# Nanobody mutations against a bacterial GYD family protein

Target, a bacterial GYD family protein: MAVYFITETNTREAMLTVKEAPARSGGVPDLARKHGLEILEWFFTTGEFDFIMKVESPDEESVAVFAMALRRSGNVTVSVLKAYEPSAWAELVGRL

Starting nanobody (both chains numbered sequentially): EVQLVESGGGLVQAGGSLRLSCVASGIVVEKSLLAWYRQPPGNERDWVATIVKEYREYADSVKGRFTVSRDNAKNTLYLQMNSLEPEDTATYYCWDRFWSIWGQGTLVTVSS

Predicted starting complex, target first:
Amino acid sequence: MAVYFITETNTREAMLTVKEAPARSGGVPDLARKHGLEILEWFFTTGEFDFIMKVESPDEESVAVFAMALRRSGNVTVSVLKAYEPSAWAELVGRL
Amino acid sequence: EVQLVESGGGLVQAGGSLRLSCVASGIVVEKSLLAWYRQPPGNERDWVATIVKEYREYADSVKGRFTVSRDNAKNTLYLQMNSLEPEDTATYYCWDRFWSIWGQGTLVTVSS
Repeated sequence: MAVYFITETNTREAMLTVKEAPARSGGVPDLARKHGLEILEWFFTTGEFDFIMKVESPDEESVAVFAMALRRSGNVTVSVLKAYEPSAWAELVGRL
Repeated sequence: EVQLVESGGGLVQAGGSLRLSCVASGIVVEKSLLAWYRQPPGNERDWVATIVKEYREYADSVKGRFTVSRDNAKNTLYLQMNSLEPEDTATYYCWDRFWSIWGQGTLVTVSS
């Protein structure tokens, strides 16, 4: 499992998906679980994006598919960042 | 904890006005995509209006009569309903897209 940060920015086009709000449909957390991710923390942000979540994922492909699903289903702008703790980063540097 | 609480419903004569409120906790109304839906007696829940950032959209049946807005300081979503008709009788719900969370609803009854 690795940690990723995922940003979302609402767009005007996001309103196109709203009329379909099935009674049993989950939100973004349910979509994340469907793709094997867990949302650990979330924050509303100042600046250019609206929302950031810290997620755990088994692999990069799961994160990529989740990001595609977010863009498609919500018409939101999404960015994905893989995160490294300082010790993990130091190990990468040690290979130089 | 994410929660939405609607209020402001009641009995009103046709042609009258009401303002519904939806107080949010656990989300920031300013940063969220929020919507109003309504469920007429014995019918399905229908979309009424959406707000995100500076953008607003309305169902054709309410355009020109209903206005969605928010008060960011109170973290509250509003629906101003003018020129009400008996067909507007319904339980009104607010909804947050990210969590897919509904409020408990507030009943609006428009009598002729």

Every structure here, and every gain, loss or tie, is computed rather than measured.

## Trial 1: Ile27Phe + Ser32Ile

Q: What do larger hydrophobic residues do in the binder's CDR1?

A: They are expected to hurt. Ile32 packs against target Phe44 and Phe51, but Phe27 loses isoleucine's hold on Phe44. The start remains the current lead.

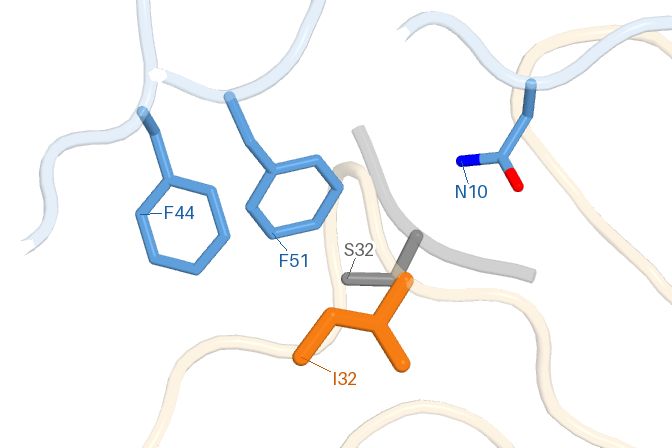
Ser32Ile with target Asn10, Phe44 and Phe51 (old side chain gray, new orange, target blue). In every panel, a dashed line is a polar contact in that particular model; only those that persist from model to model count as bonds in the text.

## Trial 2: Gly26Ala + Ser100Asp

Q: What about a methyl group in CDR1 and an acid in CDR3?

A: Little change is expected, so neither is kept. Asp100 adds a hydrogen bond to the target's Gly26 backbone, while binder Ile27 leaves target Phe44, possibly cancelling the gain. Ala26 only grazes the target.

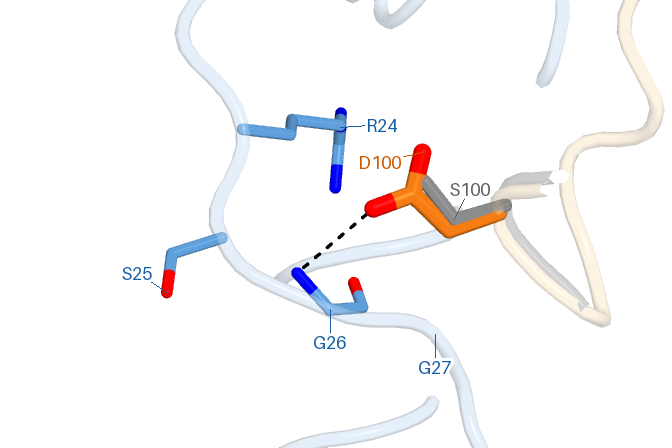
Ser100Asp with target Arg24, Ser25, Gly26 and Gly27.

## Trial 3: Leu33Phe + Arg97Leu

Q: How do an aromatic CDR1 residue and a nonpolar CDR3 residue fare?

A: By the model, binding is much less likely. Phe33 loses leucine's packing on target Ala14 and Val18. Leu97 touches target Asn75, but cannot replace arginine's hydrogen bonds to Asn10 and the Gly74 backbone.

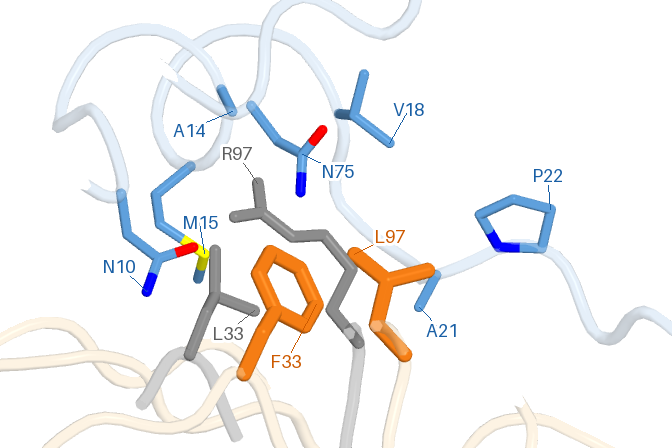
Leu33Phe + Arg97Leu with target Asn10, Ala14, Val18 and Asn75.

## Trial 4: Lys31Arg + Tyr55Arg

Q: What does arginine do in CDR1 and CDR2?

A: The pair is expected to hurt. Arg31 keeps lysine's salt bridge to target Asp50, but packs on Thr46 instead of Phe44. Arg55 retains tyrosine's contacts with target Arg12 and Met15, perhaps at the cost of charge repulsion.

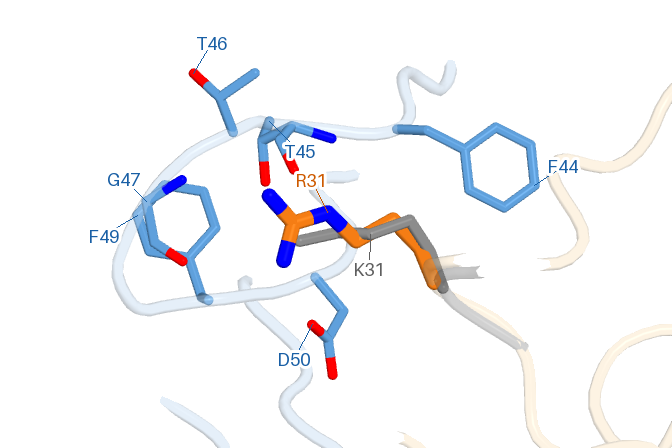
Lys31Arg with target Phe44, Thr46 and Asp50.

## Trial 5: Lys31His + Ser32Trp

Q: What happens with neighbouring rings in CDR1?

A: This is expected to hurt badly. Trp32 reaches target Phe44 and Phe51, but the shorter, mostly neutral His31 loses lysine's salt bridge to target Asp50 and backbone hydrogen bonds with Asn10 and Thr45.

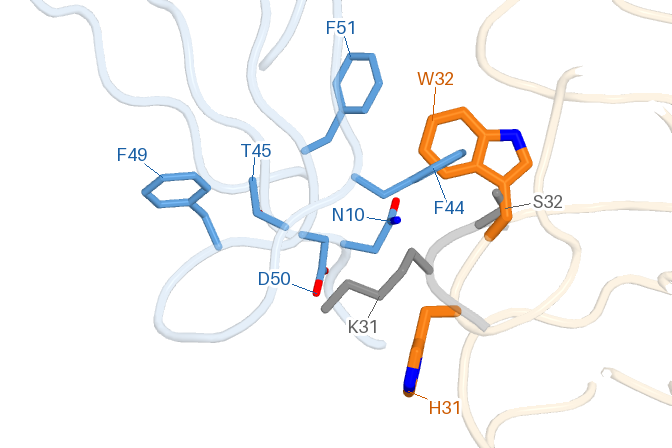
Lys31His + Ser32Trp with target Asn10, Phe44, Asp50 and Phe51.

## Trial 6: Lys31Asn + Ser32Asp

Q: And with small polar residues there?

A: The model makes binding far less likely. Asn31 preserves the hydrogen bonds with target Asn10 and Thr45, but not the Asp50 salt bridge. Asp32 makes little contact, and its charge may be unwelcome near that acid.

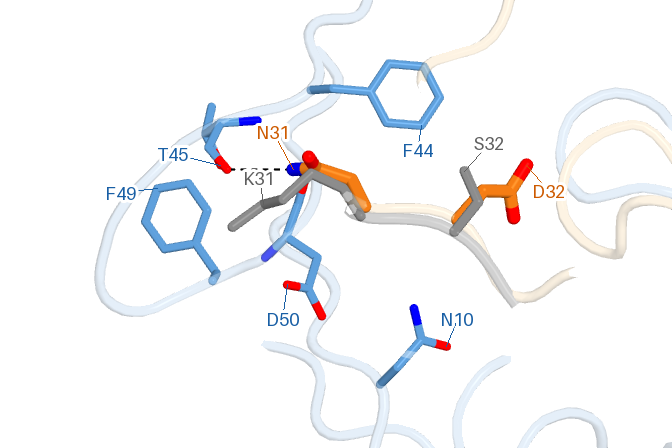
Lys31Asn + Ser32Asp with target Asn10, Thr45 and Asp50.

## Trial 7: Ile27Gly + Tyr55His

Q: What follows from shrinking side chains in CDR1 and CDR2?

A: It is expected to hurt greatly. Gly27 has no side chain to cover target Phe44, and His55 keeps target Met15 but loses Arg12. Binder Lys31, Val52 and Lys53 also lose contacts with target Asn10.

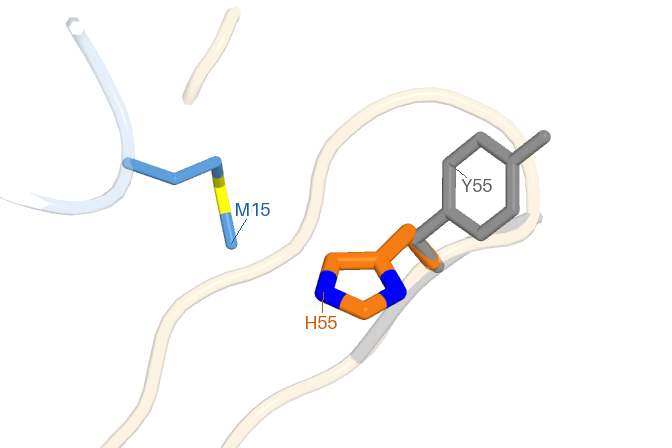
Tyr55His with target Met15, the old binder laid onto the new pose.

## Trial 8: Tyr55Trp + Phe98Met

Q: How do a larger CDR2 ring and a flexible CDR3 side chain fare?

A: They are expected to help, and this becomes the current lead. Trp55 adds target Thr11 to tyrosine's contacts with Arg12 and Met15. Met98 gives up target Pro29 and Met53, but keeps Phe51 and the backbone hydrogen bond with Val28. Binder Trp99 now reaches Phe51 too. Either mutation could account for the gain.

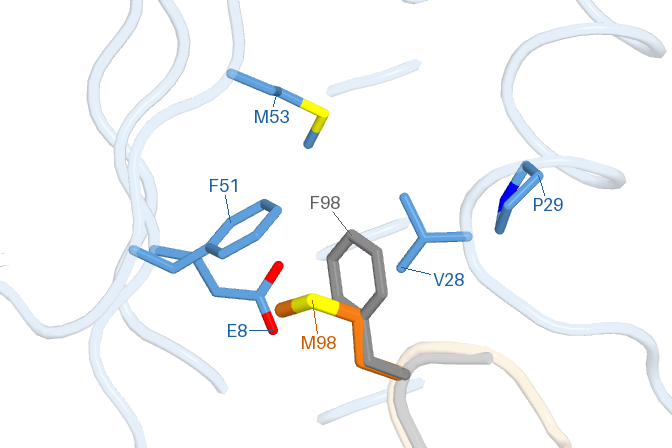
Phe98Met with target Val28, Pro29, Phe51 and Met53.

## Trial 9: Trp99Tyr + Ser100Asp

Q: What if CDR3 becomes more polar?

A: Binding is less likely, by the model. Tyr99 keeps target Pro29 and Trp42 but loses Phe51; its hydroxyl may suit this hydrophobic patch poorly. Residue 100 shifts its hydrogen bond from the target's Ser25 backbone to Gly26.

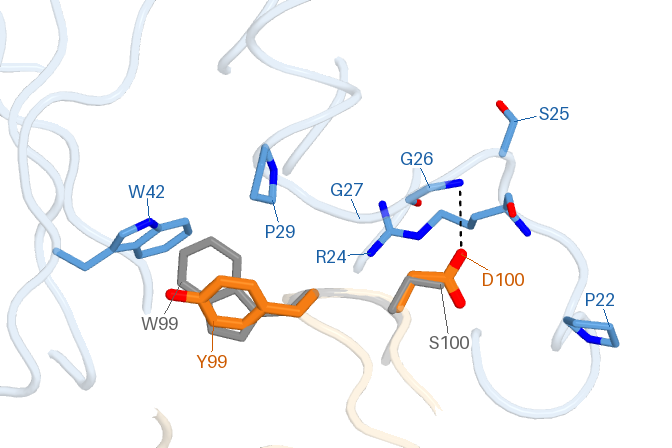
Trp99Tyr + Ser100Asp with target Ser25, Gly26, Pro29 and Trp42.

## Trial 10: Thr50Val + Trp99Phe

Q: What if CDR2 and CDR3 each shed a polar group?

A: The model makes binding more likely, and both mutations join the current lead. Val50 keeps threonine's contacts with target Met15 and Val18, and Phe99 keeps tryptophan's with Pro29, Trp42 and Phe51. Burying fewer polar atoms against these hydrophobic surfaces may explain the gain.

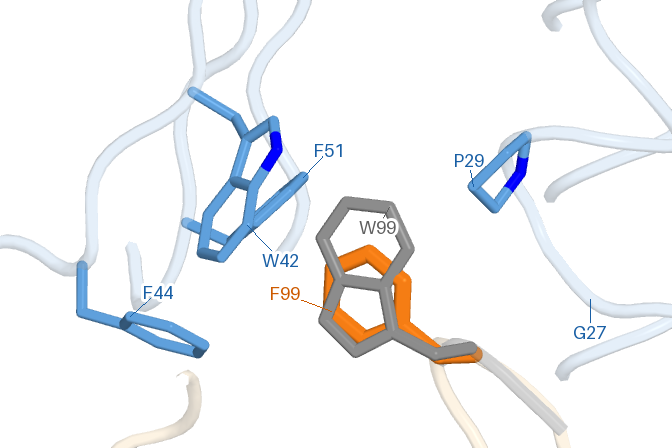
Trp99Phe with target Pro29, Trp42 and Phe51.

## Trial 11: Lys31Arg + Ser32Arg

Q: How do adjacent arginines fare in CDR1?

A: They are expected to hurt considerably. Arg32 packs on target Phe44, and Arg31 keeps the Asp50 salt bridge, but trades hydrogen bonds with target Asn10 and Thr45 for one with Gly47. Charge alone seems insufficient at 31.

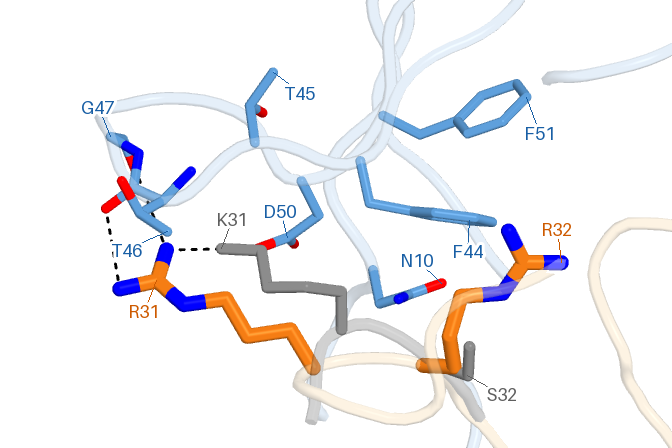
Lys31Arg + Ser32Arg with target Asn10, Phe44, Gly47 and Asp50.

## Trial 12: Ser32Thr + Val50Phe

Q: What does added bulk do in CDR1 and CDR2?

A: Binding becomes much less likely, by the model. Phe50 keeps target Val18 but loses Met15, and Thr32 finds no steady partner. The binder shifts, perhaps to accommodate the ring, breaking its Lys31 hydrogen bond with target Asn10.

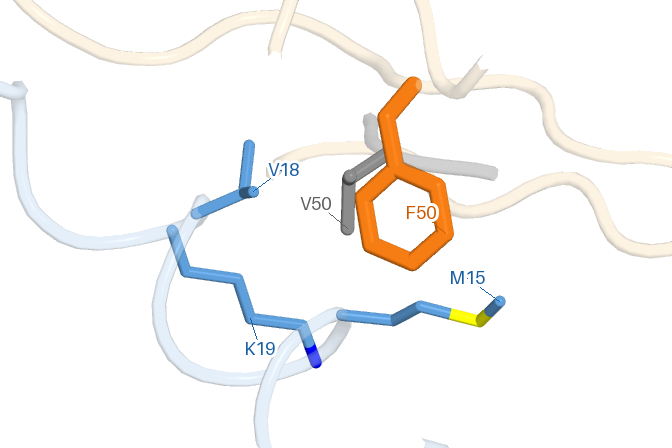
Val50Phe with target Met15, Val18 and Lys19.

## Trial 13: Leu33Ile + Arg97Tyr

Q: What about a leucine isomer in CDR1 and tyrosine in CDR3?

A: The combination is expected to hurt. Ile33 keeps target Ala14 and adds Asn10. Tyr97 hydrogen-bonds to target Ser73 and Gly74, but forfeits the salt bridge that Arg97 makes with target Glu8 in the current lead. Binder framework Tyr37 also loses target Val18 and Pro22.

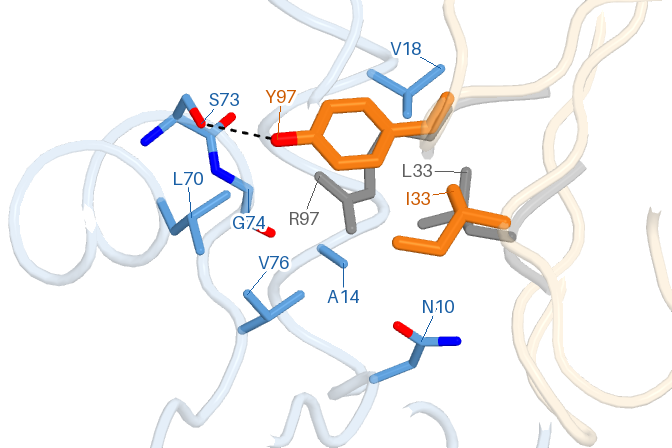
Leu33Ile + Arg97Tyr with target Asn10, Ala14, Ser73 and Gly74.

## Trial 14: Ser32Tyr + Arg56Tyr

Q: What do tyrosines bring to CDR1 and CDR2?

A: By the model, this design is far less likely to bind. Tyr32 packs on target Phe44 and Phe51, possibly crowding its neighbours: binder Lys31 leaves Phe44, and Arg97 exchanges its salt bridge to target Glu8 for hydrogen bonds. Residue 56 only brushes target Met15 in either form.

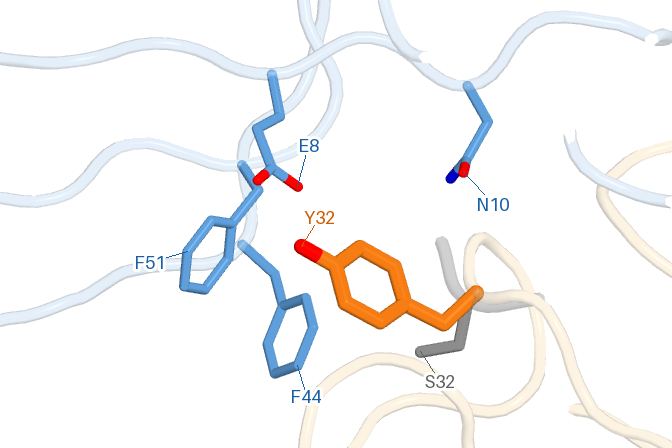
Ser32Tyr with target Glu8, Asn10, Phe44 and Phe51.

## Trial 15: Leu33His + Arg97Asn

Q: How do these polar replacements fare in CDR1 and CDR3?

A: They are expected to hurt severely. His33 keeps target Ala14 and adds Asn75. The short, neutral Asn97 hydrogen-bonds to target Arg24, but loses arginine's Glu8 salt bridge and packing on Thr17 and Gly74.

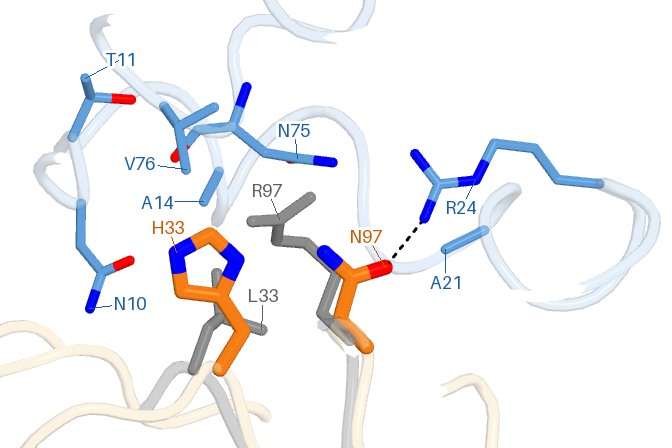
Leu33His + Arg97Asn with target Ala14, Arg24 and Asn75.

## Trial 16: Glu57Phe + Met98Val

Q: What about a ring in CDR2 and a branched residue in CDR3?

A: The model makes binding far less likely. Glu57 previously touched target Met15, and Met98 target Val28 and Phe51. Valine may lack the reach, but the variant cannot be placed reliably, so contacts cannot explain the result.

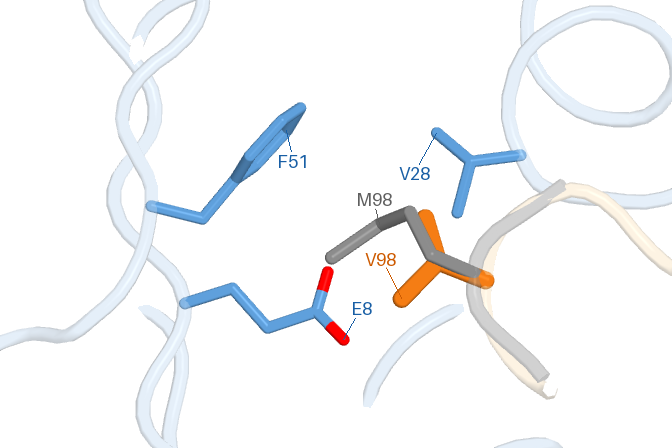
Met98Val with target Glu8, Val28 and Phe51, the variant laid onto the earlier pose.

## Trial 17: Leu33Asp + Val52Ala

Q: What do an acid in CDR1 and alanine in CDR2 do?

A: They are expected to hurt greatly. Leu33 covered target Ala14, and Val52 target Asn10 and Met15. Losing that hydrophobic cover could be costly, though the predicted placement is too uncertain to tell.

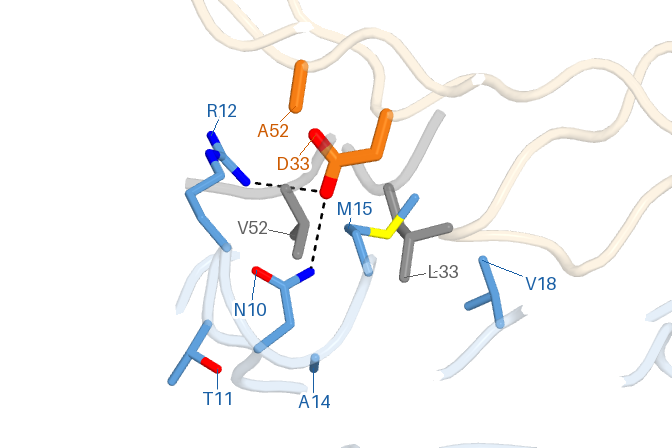
Leu33Asp + Val52Ala with target Asn10, Ala14 and Met15.

## The resulting design

The best design comes from trial 10 and carries Thr50Val + Tyr55Trp + Phe98Met + Trp99Phe. By the model, it is far more likely to bind than the start, with a confidently predicted interface.

Final sequence: EVQLVESGGGLVQAGGSLRLSCVASGIVVEKSLLAWYRQPPGNERDWVAVIVKEWREYADSVKGRFTVSRDNAKNTLYLQMNSLEPEDTATYYCWDRMFSIWGQGTLVTVSS

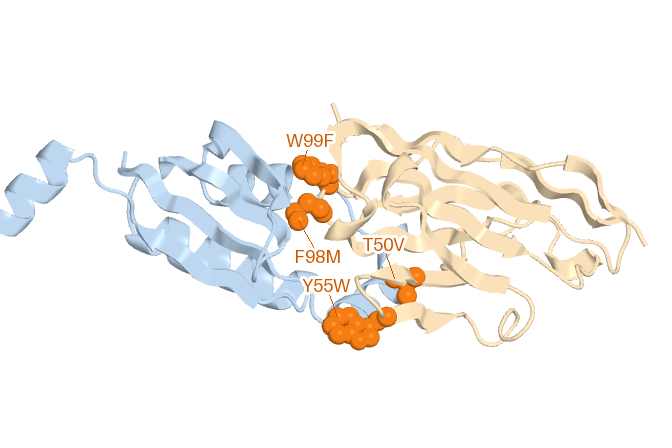
The final complex, target pale blue and binder pale orange, with mutated side chains as orange spheres.

## What this target wants

Mutations always came in pairs, so each preference is an inference. The predictions favor hydrophobic cover on the target's Ala14, Met15 and Val18 helix: binder Leu33, compact valines at 50 and 52, and framework Tyr37 and Trp47, with a broad Trp55 reaching target Thr11 and Arg12. Against the target's Val28, Pro29, Trp42 and Phe51 patch, they favor a flexible Met98 and a nonpolar Phe99, while binder Ile27 and Val28 cover target Phe44.

They also favor retaining positive charges: binder Lys31 and Lys53 pair with target Asp50 and hydrogen-bond with Asn10, and Arg97 pairs with target Glu8.

In the binder, they argue against replacing Ile27, Lys31, Leu33 or Arg97, placing a ring at 50, or enlarging Ser32. Several bulky residues at 32 gain aromatic contacts, yet every design carrying one is predicted to fare worse.